User: The target is a putative pyridoxamine 5'-phosphate oxidase domain-containing protein from Lactobacillus: MTSYLNDQTSNQEFLDFVVDEIHNVVVSGVTKNGLPAAQVCDMLMNKDGKLYMTTSVKNPFFASLMSQEKVLVNGYKGDGTMDSCGFSIQGKIKNLEHEYLEEVFEKNPYLYEIYEDNLEEAKQDLRILEITPIRAGFLDHRFKPAYMRSFNF

The starting binder is: MSSSLSQKEQEKKISRAMWFLLQMYKESGDELGLENFLILYQAFRQAGGTPSEELEEFIREVFGN

This is the structural model for those sequences.
Amino acid sequence: MTSYLNDQTSNQEFLDFVVDEIHNVVVSGVTKNGLPAAQVCDMLMNKDGKLYMTTSVKNPFFASLMSQEKVLVNGYKGDGTMDSCGFSIQGKIKNLEHEYLEEVFEKNPYLYEIYEDNLEEAKQDLRILEITPIRAGFLDHRFKPAYMRSFNF
Amino acid sequence: MSSSLSQKEQEKKISRAMWFLLQMYKESGDELGLENFLILYQAFRQAGGTPSEELEEFIREVFGN
């Protein structure tokens, strides 16, 4: 598993890094009325160059995301020290209802522990949201000068 | 659903993400970093979030306030 990205890193490898190494990210967007929304989420899967997350239809964040034309995914590893790096992805979001839900849980077994005895009820409320990346940036302060790279999808 | 983090811990994480976006802008002039920072900052403040002191200081440094 690569902890450092470089000029040879593919789009797929970058997205795997986001899912596997960062995992806990900020997803955000702006409603049509200019009301912004942002929450900390887990990025659960990279499948064929697209990212997948879940949220409950009962969470107001769901409605906010569904009103978006574009969404942002931002994250980092470290805290601004010599061991820090971060990224930003701009993408489009789509509700896939329950498609891939089983695969998402299989790849993220801790989700079974979160829901425990309420699993079937929770799965009924969850939606799989697919994020199709458009552009991304990556910055790595572990290098001097900092390493920077952009990705186009 | 997103995680078991408290609201305060989530605000700290979001502030750190914004700090990093601003760094991307400052170090390279990357318009994606600035655009994304502005969107995320507005989202955070509209949700009632309180930026960390570190982020507020950095914002002042970058924008000259």

Where does it sit?

Reply: It lies mostly across the target's strands. Binder helix 1 runs over target V40, V26, N74, Y76 and L139, helix 2 covers target S88, L72, V30 and P36, and the N-terminal loop reaches target C41 and Y115. The structures and binding effects here are a model's predictions, presumably reasonable but not measured.

User: With this design as the parent, what does Q10W do?

Reply: The mutant scores level with the parent. Q10, in helix 1, rests against target V40, whereas tryptophan only grazes it. Binder L5 settles against V40 and binder K13 gains a hydrogen bond to the target's N24 backbone, but there is no net benefit, so the edit is left out.

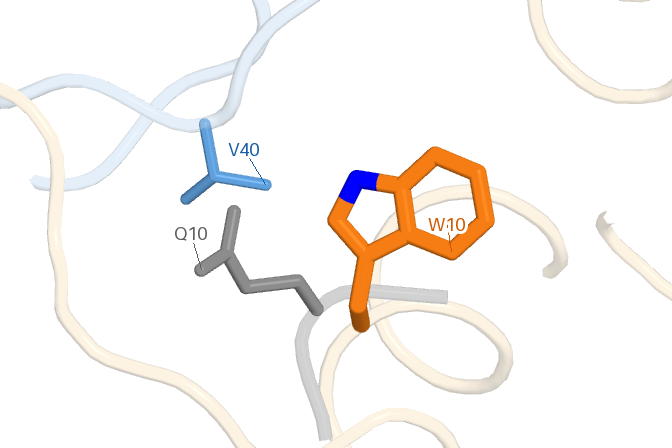
Q10W beside target V40, with the old side chain gray, the new one orange and target residues blue. The close-ups each come from a single predicted structure, whose polar contacts are dashed; the description keeps to bonds found in a majority of the models.

User: And Q42W, in helix 2?

Reply: That edit is computed to be unfavorable and is dropped. Both side chains lie against target P36, and binder I39 adds contact with target G29. Aromatic rings often stack well on proline, and these contacts don't explain the decline.

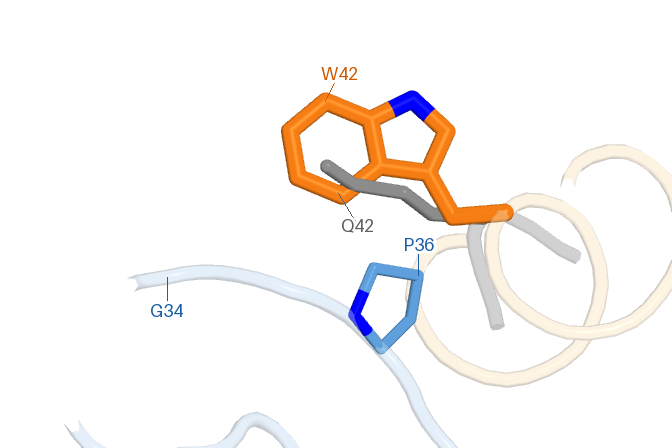
Q42W with target G34 and P36.

User: What about K13E, E27D and E35D together?

Reply: The mutant scores below the parent, which stays. In helix 1, K13 touches target N24 and Y76, while glutamate hydrogen-bonds to Y76 and leaves N24. Binder D27 reaches target M148, where E27 has no stable partner, and binder position 35 stays disengaged with either acid. The charge reversal at 13 may be costly, but no edit can be singled out.

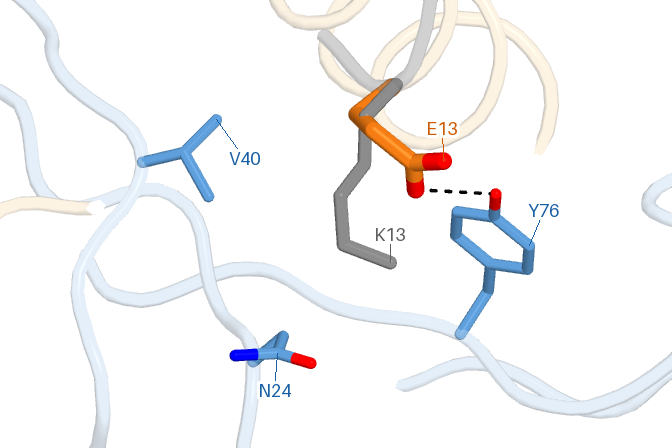
K13E with target N24, V40 and Y76.

User: How does A17M fare?

Reply: It scores below the parent and is discarded. A17, in helix 1, sits just within reach of target V26, N74 and Y76. With methionine, the binder can no longer be placed reliably, which suggests that the gap is too shallow for a long side chain.

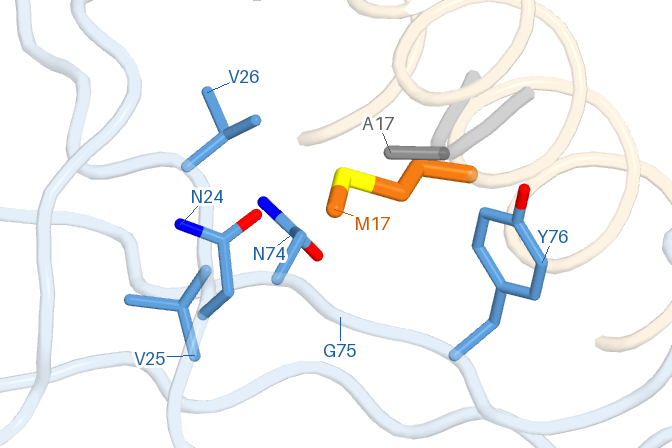
A17M with target N24, V25, V26, N74, G75 and Y76.

User: What happens with L32H?

Reply: It is computed to be neutral, so leucine stays. L32, in helix 2, leans on target Q90 and R135. Histidine gives up Q90 but hydrogen-bonds to R135, apparently an even trade on this polar patch.

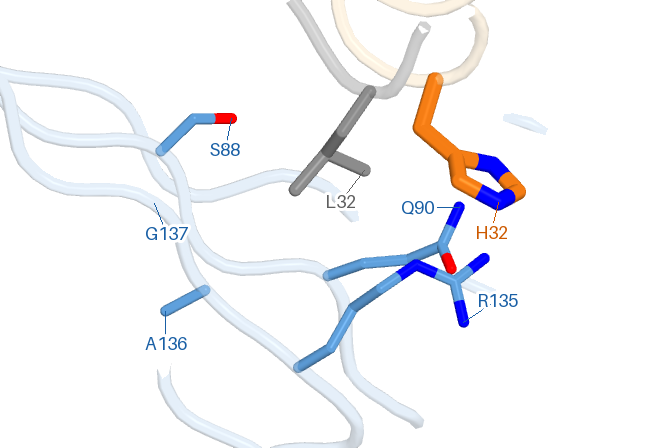
L32H with target S88, Q90, R135, A136 and G137.

User: And L5V, in the N-terminal loop?

Reply: The mutant and the parent score about the same, and the parent stands. Leucine only brushes target N24 and V40, and the shorter valine has no lasting contact, so there is probably little to lose.

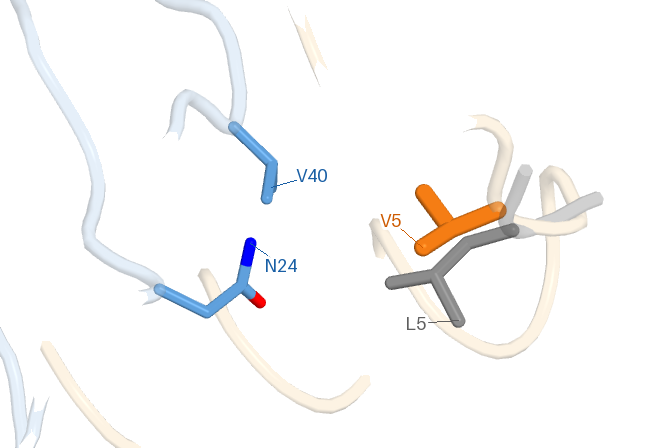
L5V with target N24 and V40.

User: What does M24Q do?

Reply: It is computed to be unfavorable, and methionine remains. M24, in helix 1, lies along target G137, F138 and L139. Glutamine leaves that stretch and hydrogen-bonds to target S88. A polar bond seems poor compensation for a flexible, nonpolar side chain fitted against the strand.

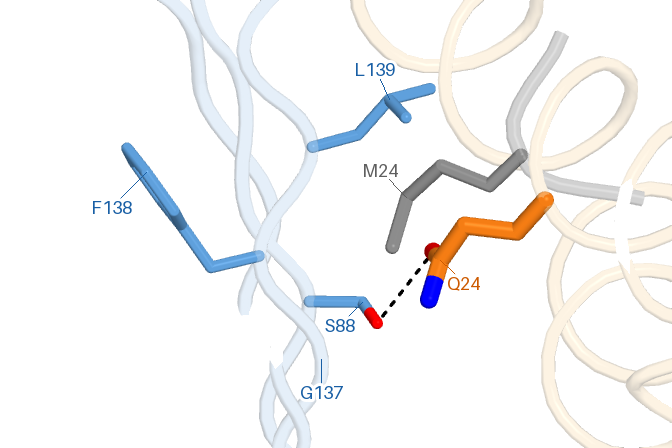
M24Q with target S88, G137, F138 and L139.

User: How about Q46F?

Reply: It scores on a par with the parent and is not adopted. Q46, in helix 2, touches target P36. Phenylalanine keeps that contact and adds target L35, while binder I39 reaches target G29. Covering more nonpolar surface at this edge brings no predicted gain.

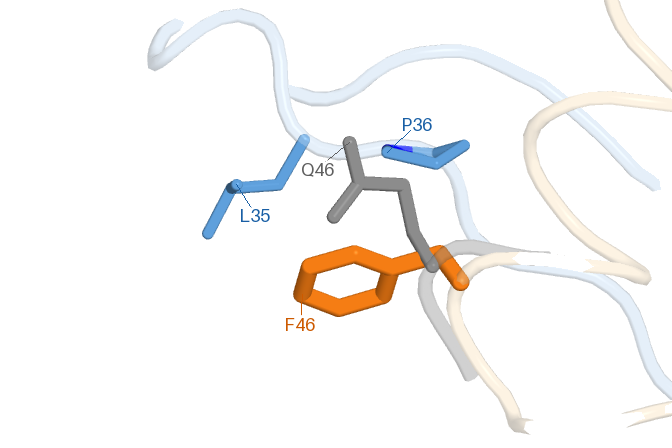
Q46F with target L35 and P36.

User: What comes of combining R16L, L21Q and L40Y?

Reply: The combination scores below the parent and is set aside. In the parent, R16 and L21 of helix 1 meet target Y76 and N74 respectively, and L40 of helix 2 meets target V26. The mutant has no dependable placement, so its contacts are unknown. Removing a charge, making a leucine polar or adding a bulky ring could each contribute.

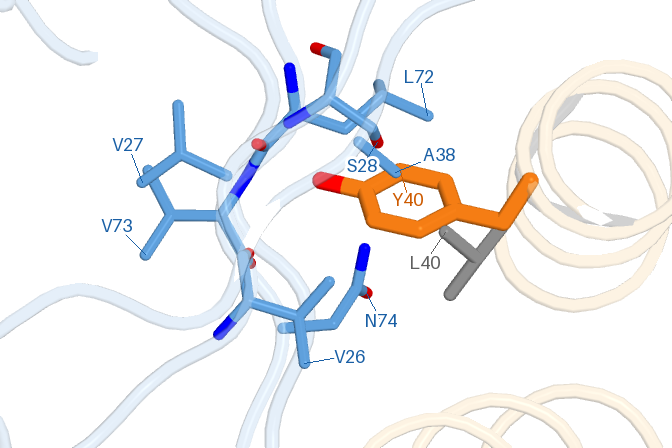
L40Y, with the mutant laid onto the parent's pose, beside target V26, V27, S28, A38, L72, V73 and N74.

User: And L21Y alone?

Reply: This one scores far below the parent, so L21 stays. Leucine sits against target N74, and with tyrosine the binding pose becomes uncertain. A large, rigid ring probably cannot fit there. Since the mutant containing L21Q also loses its pose, both size and nonpolar character may matter.

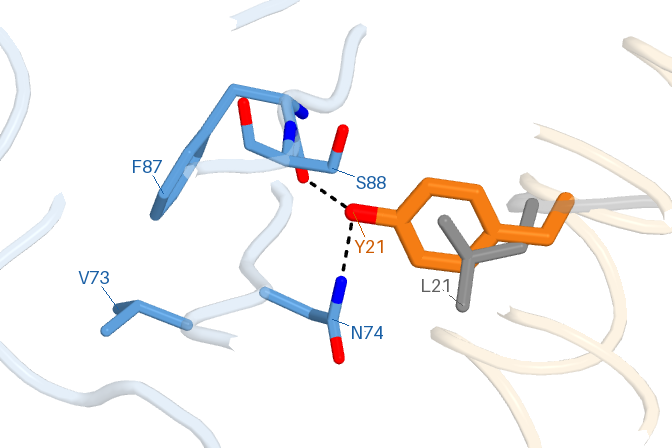
L21Y with target V73, N74, F87 and S88.

User: What about I39L?

Reply: The edit is computed to make little difference and is not kept. I39, in helix 2, touches target V30 and L72. Leucine holds V30 and exchanges L72 for target P36, while binder M1 gains a backbone hydrogen bond with target D42. This nonpolar patch seems to accept either shape.

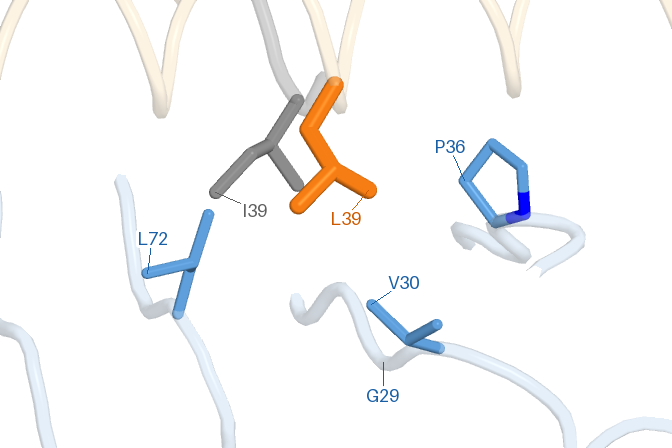
I39L with target G29, V30, P36 and L72.

User: How do M1F, A17Q and M24F do together?

Reply: They are computed to be unfavorable as a set, leaving the parent unchanged. Binder M1 rests on target Y115, but phenylalanine only skims target Q39 and N59. Binder Q17 presses against target N74, G75 and Y76, making fuller contact than alanine. Binder F24 retains target G137 and L139 but loses F138. The losses at 1 and 24 or crowding at 17 could be responsible.

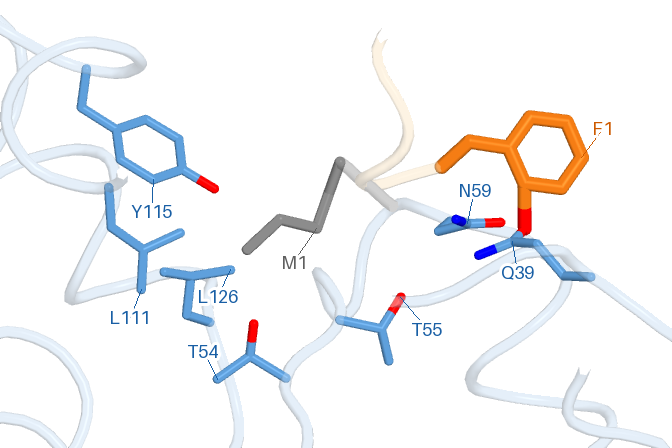
M1F with target Q39, T54, T55, N59, L111, Y115 and L126.

User: What does the binder's S28Q do?

Reply: The mutant scores below the parent, and serine is retained. This helix 1 residue makes only glancing contact with target M148, yet glutamine leaves the binder without a convincing placement. Space may be tight, though so faint a contact explains little.

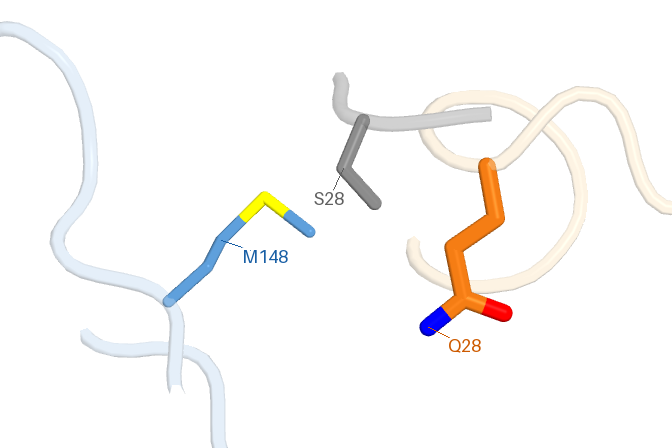
S28Q with target M148.

User: And its neighbor, with E27R?

Reply: That is computed to be neutral and is not carried forward. Glutamate has no regular partner, whereas arginine stretches to target L139 and M148. The binder's N-terminal loop also gains hydrogen bonds to target Q39, T54 and N59. New contacts evidently need not improve a prediction.

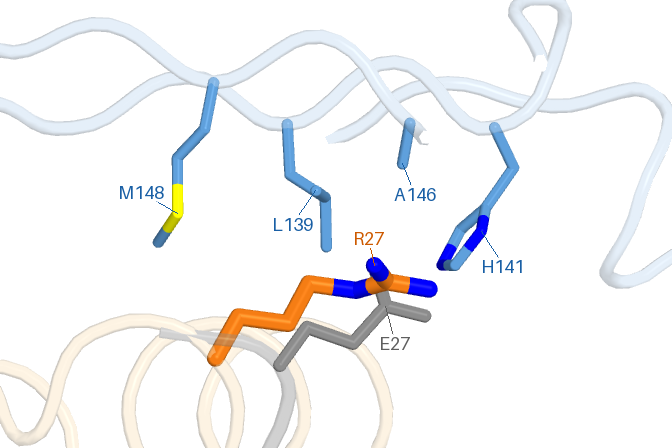
E27R with target L139, H141, A146 and M148.

User: What about E27I?

Reply: It also scores level with the parent, so glutamate stays. Isoleucine adds contact with target L139, and binder S2 hydrogen-bonds to target Q39. With acidic, basic and nonpolar residues faring alike, position 27 looks peripheral.

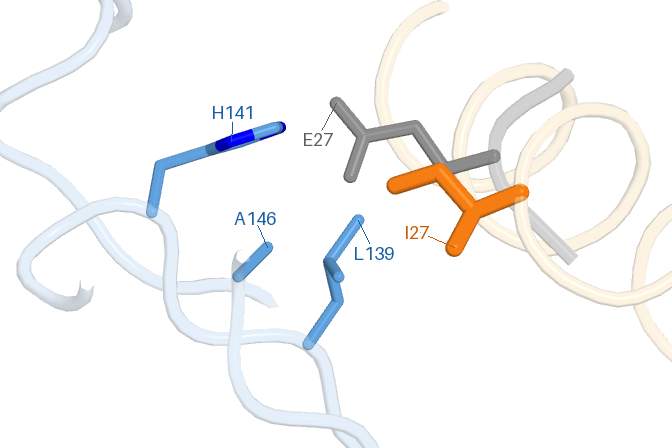
E27I with target L139, H141 and A146.

User: How does K13L fare?

Reply: It scores above the parent and becomes the new parent. Leucine keeps lysine's contacts with target N24 and Y76 and adds target V25, V26 and V40. Binder S2 also hydrogen-bonds to target D42 and T55, and binder S3 meets V40. The valines probably suit a nonpolar side chain better than a charged one, which also fits the decline of the mutant containing K13E.

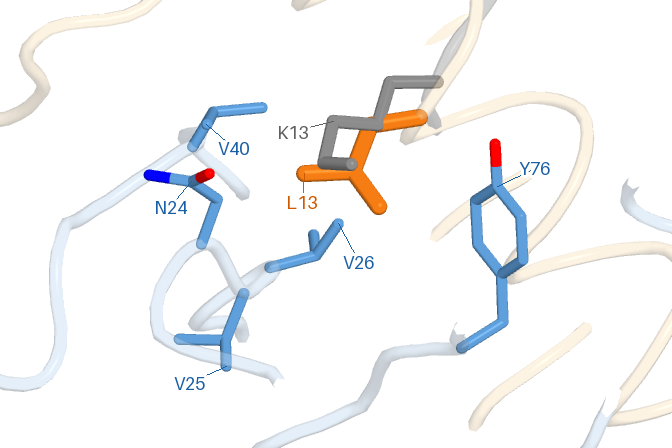
K13L with target N24, V25, V26, V40 and Y76.

User: What does L40I do on that background?

Reply: It is computed to be favorable and joins K13L in the parent. Both side chains sit against target V26, so the contacts don't reveal why. Isoleucine branches closer to the backbone and may fit the surface more snugly at the same size.

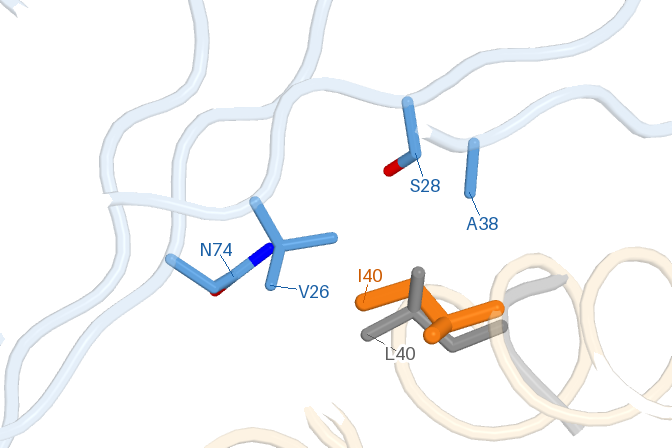
L40I with target V26, S28, A38 and N74.

User: And adding A17V, F20H and N36S?

Reply: The mutant scores above the parent, and all three edits are kept. In helix 1, V17 fits against target V26, N74 and G75, where alanine only grazes V26 and N74. Valine may fill a gap that methionine and glutamine overrun. Binder H20 keeps phenylalanine's contacts with target Y76, C85, G86 and L139, loses S84 and H141, and hydrogen-bonds to the G86 backbone.

In helix 2, N36 touches target L72 and hydrogen-bonds to target S88, while serine bonds to target N74 instead. Binder L32 gains target S88 and I89, binder E35 forms a salt bridge with target K70, and binder W19 loses target T81. The credit cannot be divided among the edits.

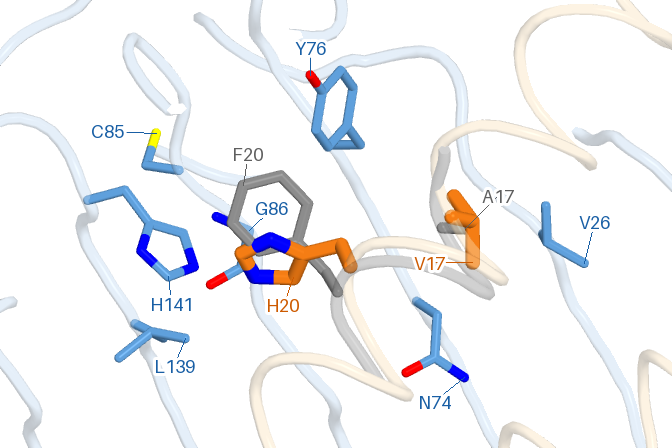
F20H and A17V with target V26, N74, Y76, C85, G86, L139 and H141.

User: Which design is best overall?

Reply: The one carrying K13L, A17V, F20H, N36S and L40I, which scores far above the start and has a confidently predicted interface: MSSSLSQKEQEKLISRVMWHLLQMYKESGDELGLESFLIIYQAFRQAGGTPSEELEEFIREVFGN

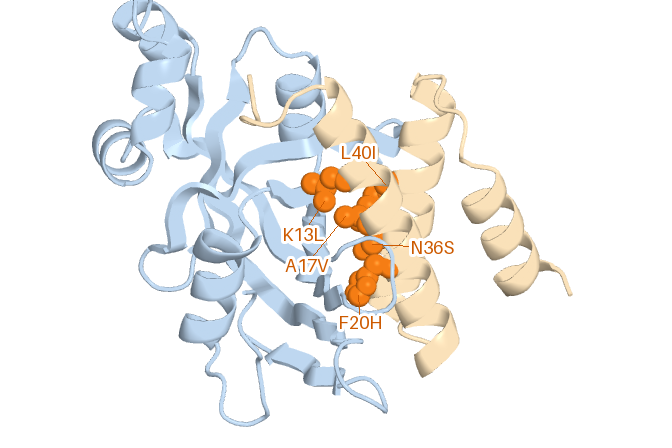
The whole final complex, with the target pale blue, the binder pale orange and side chains that differ from the start as orange spheres.

User: What does this target want from a binder?

Reply: The predictions favor closely fitted nonpolar side chains over the target's strands: leucine at binder 13 against target V25 and V40, isoleucine at 40 against target V26, leucine at 21 against target N74, and methionine at 24 along target G137 and L139. Either isoleucine or leucine serves at 39, beside target V30.

Favored as a group are a compact valine at binder 17, histidine at 20 bonding to the target's G86 backbone, and serine at 36 bonding to target N74.

The predictions argue against methionine at binder 17, glutamine at 24 or 28, tryptophan at 42 and, most strongly, tyrosine at 21. The single edits at binder 5, 10, 27, 32 and 46 change little, so fit in the middle of the interface appears to matter more than extra contact around its rim.